Scientist: The target is a bacterial acetyltransferase, possibly just one domain: MISTHNNAKLIIGSNCGFSGTVIGCFSEIIIESNVKCGANTLITDGDWHFNDVRSSPPRPIYIEENVWIGVNVIVLKGVRIGRNSVIGAGSVVTKNIPSNVIAAGNPCRVIKKITHFDNA

The starting minibinder is: EEVVRVEIELKGSSPSSAIRIQFPPPSDDAKLVEFVLRVGGKEYTKVVDSSDPSFVIAPADGKYSIEMRPA

Here is the predicted structure of the unmutated complex.
Amino acid sequence: MISTHNNAKLIIGSNCGFSGTVIGCFSEIIIESNVKCGANTLITDGDWHFNDVRSSPPRPIYIEENVWIGVNVIVLKGVRIGRNSVIGAGSVVTKNIPSNVIAAGNPCRVIKKITHFDNA
Amino acid sequence: EEVVRVEIELKGSSPSSAIRIQFPPPSDDAKLVEFVLRVGGKEYTKVVDSSDPSFVIAPADGKYSIEMRPA
Repeated sequence: MISTHNNAKLIIGSNCGFSGTVIGCFSEIIIESNVKCGANTLITDGDWHFNDVRSSPPRPIYIEENVWIGVNVIVLKGVRIGRNSVIGAGSVVTKNIPSNVIAAGNPCRVIKKITHFDNA
Repeated sequence: EEVVRVEIELKGSSPSSAIRIQFPPPSDDAKLVEFVLRVGGKEYTKVVDSSDPSFVIAPADGKYSIEMRPA
């Protein structure tokens, strides 16, 4: 019998809200304060099929403070979502999203900047 | 024995819905998995079907650990 030990770390900051969110945490997921997730959101830092030639290792996810994630959004491994950003419903986030933007789509792309945070 | 552990820290949150933590199916032929939740010095166990193993937590501040192993 071979005993293996797999540790993953999930940190969720203060004042976060989730509505039936599914989290697949194989490495590390850090969600900062004031993050809101709409219904049926999936956040996964890894693939389930590790022996598939198309699979790659888990990569950490980082969701910065005051991010709003719409309903039915998928956030994939290795993604960092910058602070104050809004992810439109139904999006598939495969790449980093900068701070202070509205982004949407599959794959998720920046739509516009949030000017209240970009005036500096 | 394959043990998958997720360590969770919730740092003071508003009331929110439960979170489902998805685990990979066990690599062997086990038909059941055992979850062990540790929180606040207490331990809770649950056995579920191995085909789509997940564990639901109700948001409460503090640190938890969830271990999954073949039953």

Colleague: All structures and binding effects here are computed, not measured, and may be mistaken.

Scientist: Is predicted binding worse or better with binder Arg20 to Asp?

Colleague: Worse, so the starting design remains the template, our best so far. Either residue, in the binder's second strand, makes backbone hydrogen bonds with target Thr21 and Ile23 and rests against Val22. Those contacts don't explain the drop, though Asp's shortness or negative charge might.

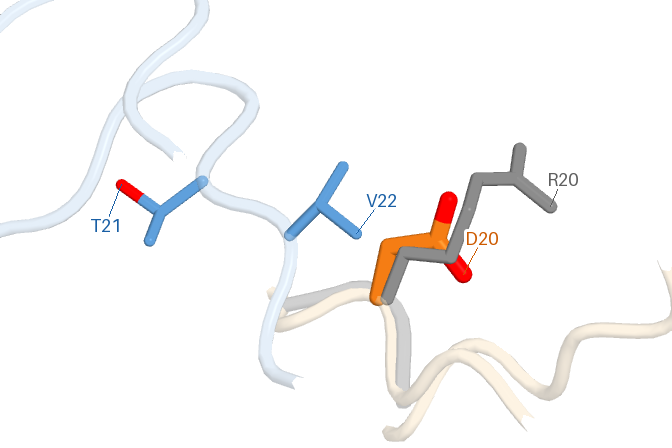
Binder Arg20 (gray) to Asp (orange), with target Thr21 and Val22 (blue). Dashes in these pictures mark polar contacts in a single prediction; only those that persist from model to model count as bonds in the text.

Scientist: Are Glu7 to Lys and Pro24 to Tyr likely to make the binder stickier?

Colleague: No, likely less sticky. In the template, first-strand Glu7 pairs its backbone with target Ala8 and Leu10, and loop residue Pro24 lies against target Phe26. The variant has no reliable placement, and neither mutation can be singled out.

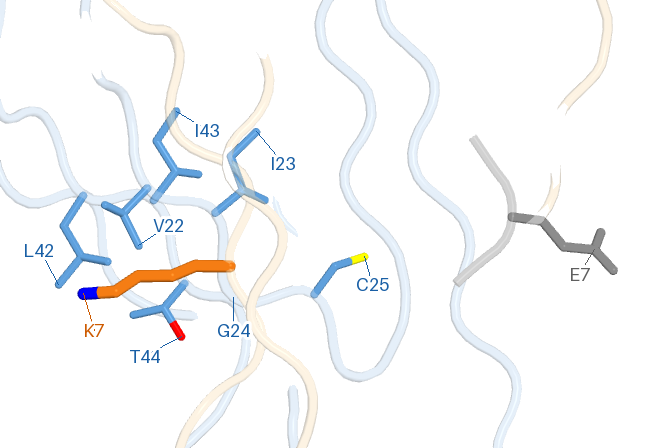
Glu7 to Lys, overlaid on the template's pose, with target residues including Val22, Ile23 and Cys25.

Scientist: True or false: Lys11 to Arg with Arg20 to Lys strengthens predicted binding.

Colleague: False; it is essentially unchanged, and the template stays. Binder loop position 11 still touches target Ile11 and Gly13 and bonds to the backbone of Ile12 and Ser14. Binder position 20 also keeps its contacts. Both swaps preserve a long, positive side chain, which may explain the tolerance.

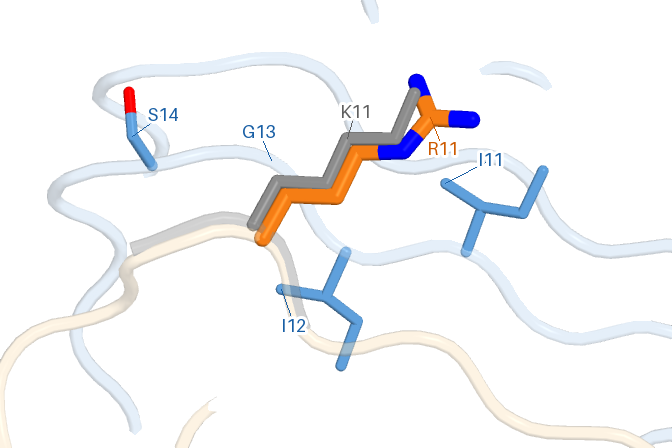
Lys11 to Arg, with target Ile11 through Ser14.

Scientist: Does Ile8 to Thr leave predicted binding unchanged?

Colleague: No, it goes down. The binder's first-strand Ile8 sits against target Leu10, and with Thr the binding arrangement becomes uncertain. A smaller, more polar side chain probably suits that leucine poorly.

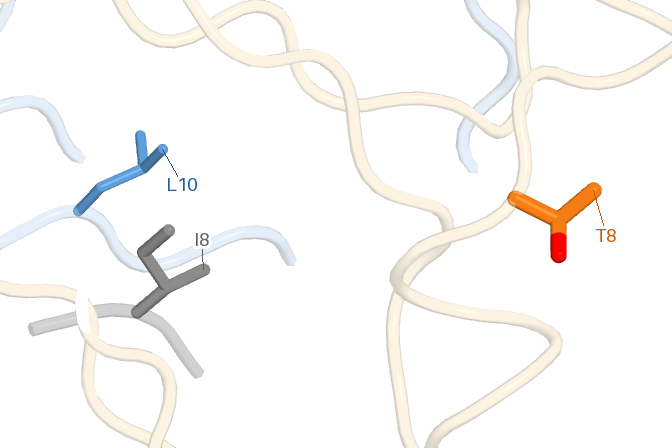
Ile8 to Thr, overlaid on the template's pose, with target Leu10.

Scientist: True or false: Glu9 to Val with Ser14 to Asn makes a weaker binder.

Colleague: True, it is predicted to be weaker. The template's first-strand Glu9 pairs with the backbone of target Leu10 and Ile12, while its loop Ser14 grazes target Cys16. The variant cannot be placed with confidence, leaving the cause open.

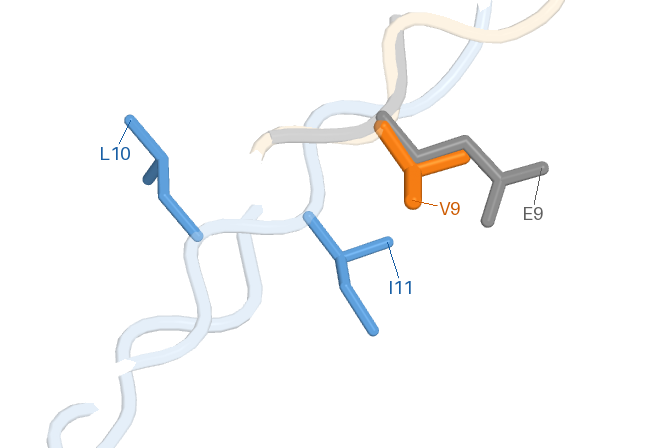
Glu9 to Val, with target Leu10 and Ile11.

Scientist: Is modelled binding worse or better with Arg5 to His and Ile19 to Tyr?

Colleague: Worse. The template's first-strand Arg5 pairs with the backbone of target Asn6 and Ala8 and hydrogen-bonds to Asn7. Its second-strand Ile19 nestles against target Phe18 and Ile23. Tyr might crowd that hydrophobic patch, but this step gives no dependable structure and doesn't separate the mutations.

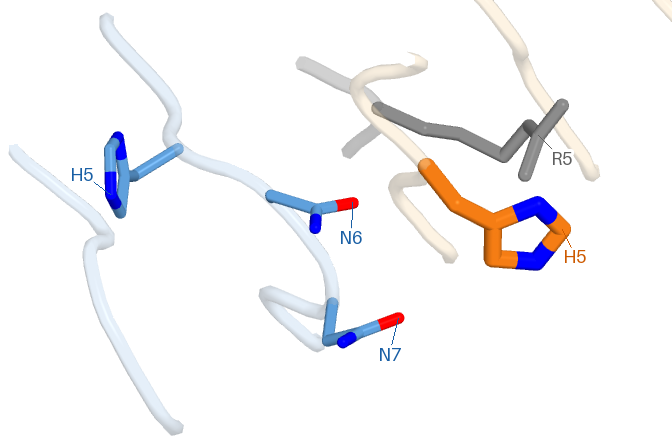
Arg5 to His, with target His5, Asn6 and Asn7.

Scientist: Are Ser13 to Val and Ala18 to Val likely to make the binder stickier?

Colleague: Yes, likely far stickier, and this becomes the template. Both old residues only skim the target. Now binder loop Val13 presses against target Ile12 and Phe18, and second-strand Val18 forms backbone hydrogen bonds with target Phe18 and Thr21. Binder Gly12 and Ser14 gain backbone bonds to target Cys16, and binder Ser17 meets target Phe18, although binder Lys11 loses target Ile11 and Ser14. Valine is hydrophobic and favors strands, so it plausibly covers the nonpolar patch and extends the pairing. The credit belongs to the pair.

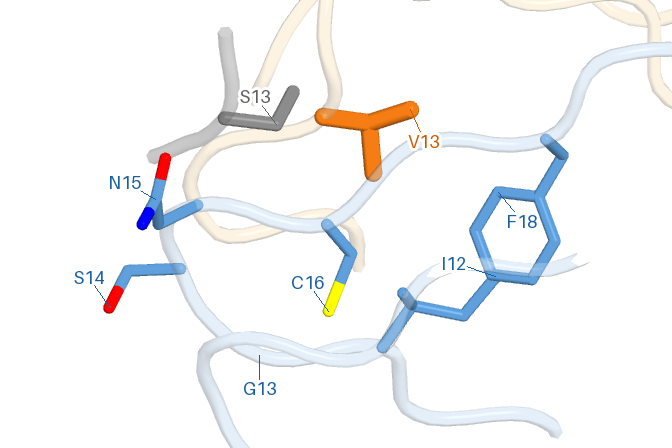
Ser13 to Val, with target Ile12 through Cys16 and Phe18.

Scientist: True or false: Glu7 to Arg strengthens predicted binding.

Colleague: False; it is essentially unchanged, so Glu stays. The backbone bonds to target Ala8 and Leu10 survive the charge reversal, suggesting that the main chain matters most here.

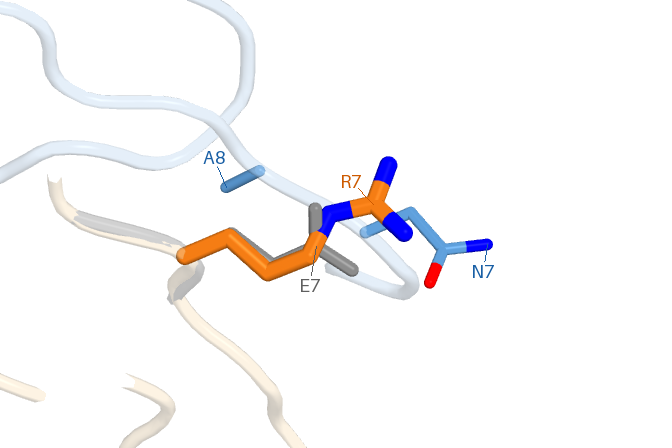
Glu7 to Arg, with target Asn7 and Ala8.

Scientist: Do Val3 to Ile and Ser17 to Asp leave computed binding unchanged?

Colleague: No, it falls sharply. Binder position 3, in the first strand, keeps its backbone bonds to target Thr4 and Asn6 but loses contact with target His5. In the binder's loop, Asp17 retains serine's contacts with target Phe18 and adds Gly17. However, binder Val13 leaves target Ile12 and Phe18, and binder Gly12 loses its bond to target Cys16. A disturbed loop may be the cost, though either mutation could contribute.

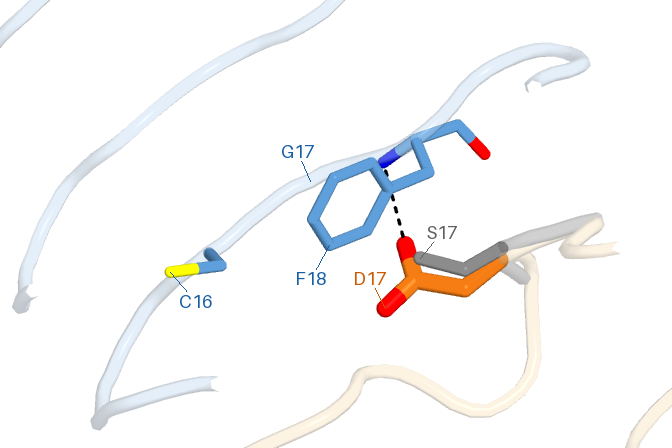
Ser17 to Asp, with target Cys16, Gly17 and Phe18.

Scientist: True or false: Val4 to Tyr makes a weaker binder.

Colleague: False, it is predicted to be stronger and becomes the template. On the binder's first strand, Val4 hardly reaches target Asn6, whereas Tyr lies against both Asn6 and Phe50. The larger ring seems to bridge a gap to an aromatic partner.

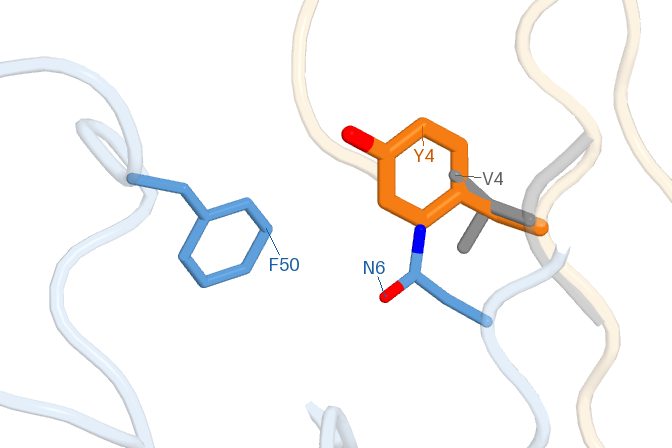
Val4 to Tyr, with target Asn6 and Phe50.

Scientist: Is predicted binding worse or better with binder Leu10 to Trp?

Colleague: Far worse. Either side chain contacts target Ile12 from the first strand, but with Trp, binder Gly12 loses its backbone bond to target Cys16. The bulky ring may push the neighboring loop out of place.

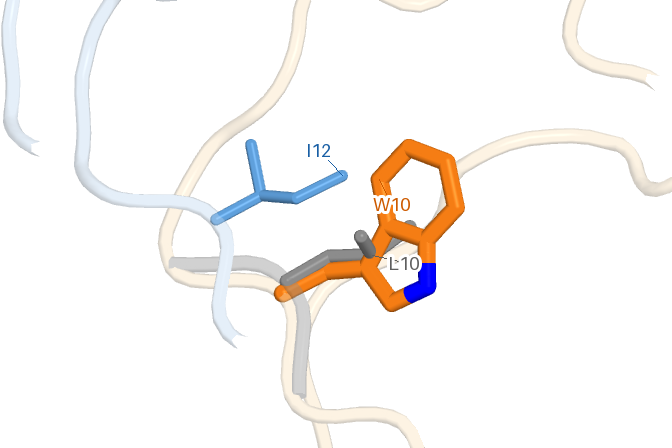
Leu10 to Trp, with target Ile12.

Scientist: Is Phe23 to His likely to make the binder stickier?

Colleague: No, likely much less sticky. The binder's second-strand Phe23 only brushes target Trp48, and His brushes Trp48 and Phe26. Binder Tyr4 and Val6 gain contacts with target Phe26 and Ala8 respectively, while binder Glu1 loses a backbone bond to target Ile2. This hardly explains so large a drop; perhaps Phe supports the binder's own fold.

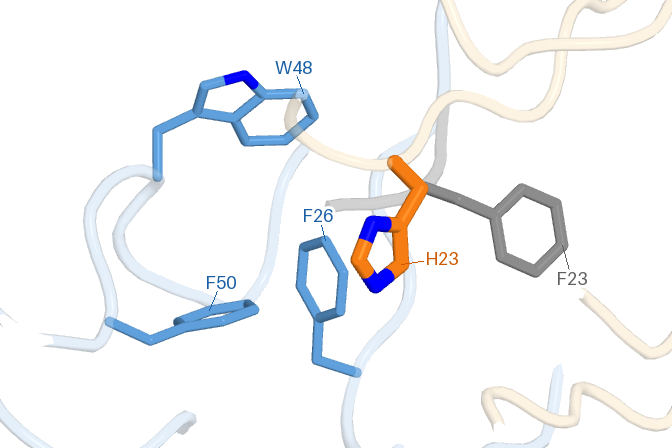
Phe23 to His, with target Phe26, Trp48 and Phe50.

Scientist: True or false: Ile8 to Gly with Val13 to Leu strengthens modelled binding.

Colleague: False; it gets weaker. Binder Leu13 still covers target Ile12 and Phe18, but binder Gly8 scarcely reaches target Leu10. Despite some new contacts elsewhere, binder Glu9 loses its backbone bond to that leucine, and binder Tyr4 and Val6 lose target Phe50 and Cys25 respectively. Glycine may loosen the strand, consistent with the Thr result, but this step doesn't isolate it.

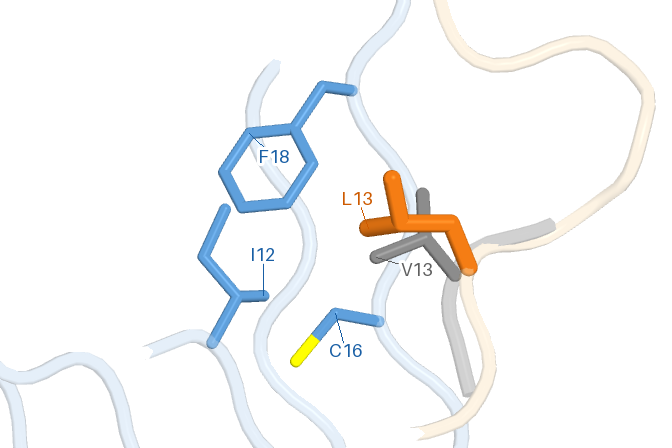
Val13 to Leu, with target Ile12, Cys16 and Phe18.

Scientist: Does Val3 to Leu leave predicted binding unchanged?

Colleague: Yes, about unchanged, so Val stays. Leu keeps the backbone pairing with target Thr4 and Asn6 and the contact with His5. Binder Glu1 loses its bond to target Ile2, apparently at little cost.

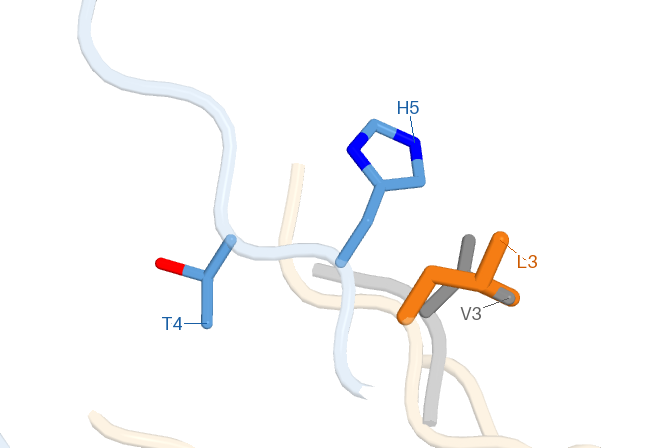
Val3 to Leu, with target Thr4 and His5.

Scientist: True or false: Glu1 to Ser makes a weaker binder.

Colleague: False; predicted binding barely shifts, and the template stands. At the binder's tip, Glu1 hydrogen-bonds to target Ile2, Ser3 and Thr4, while Ser keeps only the Thr4 bond. This end probably contributes little.

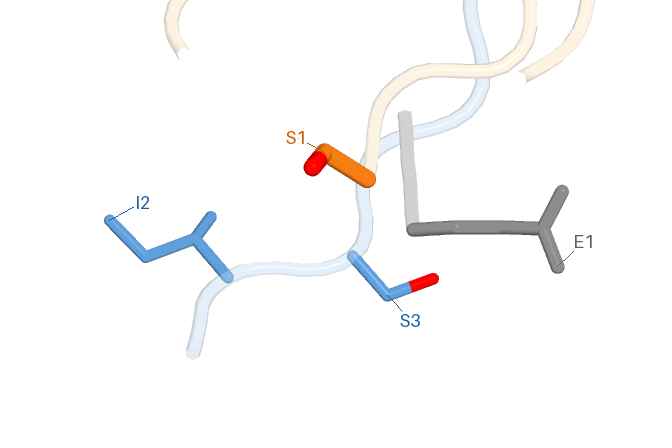
Glu1 to Ser, with target Ile2 and Ser3.

Scientist: Is predicted binding worse or better with Arg5 to His alone?

Colleague: Better, and it joins the template. His keeps the backbone bonds to target Asn6 and Ala8 and rests against Asn7 instead of hydrogen-bonding to it. Binder Tyr4, Val6 and Ile21 gain contacts with target Phe26, Ala8 and Ile23 respectively, while binder Pro24 loses target Phe50. The compact ring may let the strands settle closer. This casts suspicion on Ile19 to Tyr in the earlier pairing, although the template differs too.

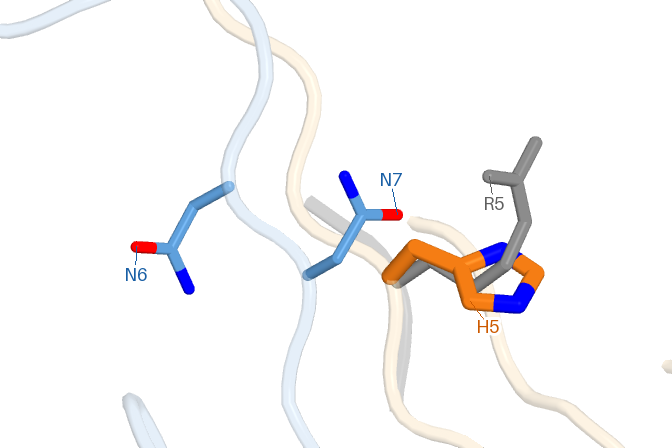
Arg5 to His, with target Asn6 and Asn7.

Scientist: Which design comes out best overall?

Colleague: The one carrying Val4 to Tyr, Arg5 to His, Ser13 to Val and Ala18 to Val. It has a confidently modelled interface and is predicted to bind far better than the start: EEVYHVEIELKGVSPSSVIRIQFPPPSDDAKLVEFVLRVGGKEYTKVVDSSDPSFVIAPADGKYSIEMRPA

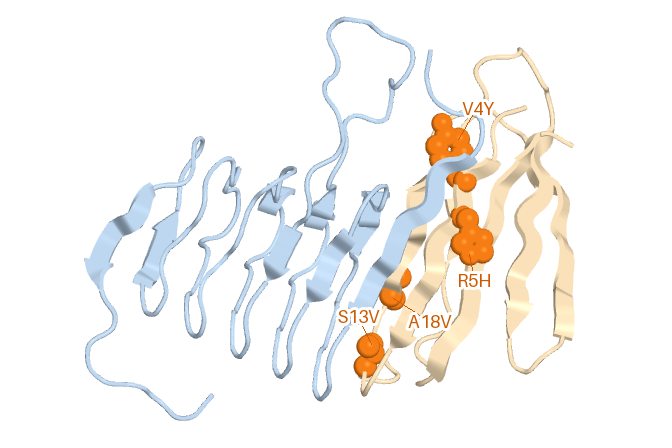
The final complex, with the target pale blue, the binder pale orange and side chains that differ from the start as orange spheres.

Scientist: So what does this target want from a binder?

Colleague: The predictions favor backbone pairing along two strands. Binder positions 3, 5, 7 and 9 follow target Thr4 through Ile12, positions 18, 20 and 22 follow target Phe18 through Ile23, and the loop between them bonds to target Asn15 and Cys16.

On that frame, they favor an aromatic Tyr at binder position 4 for target Phe26 and Phe50, a compact His at 5, and moderately sized hydrophobic residues at 8, 10, 13 and 19 for target Leu10, Ile12, Phe18 and Ile23. Valines at binder positions 13 and 18 are favored together, as is keeping Phe at 23 and a long, positive side chain at 20. Ser at 1, Leu at 3 and Arg at 7 are tolerated.

They disfavor a small or polar residue at binder position 8, bulky Trp at 10, Asp at 20, His at 23, and changes that pull the loop away from target Cys16 and Phe18.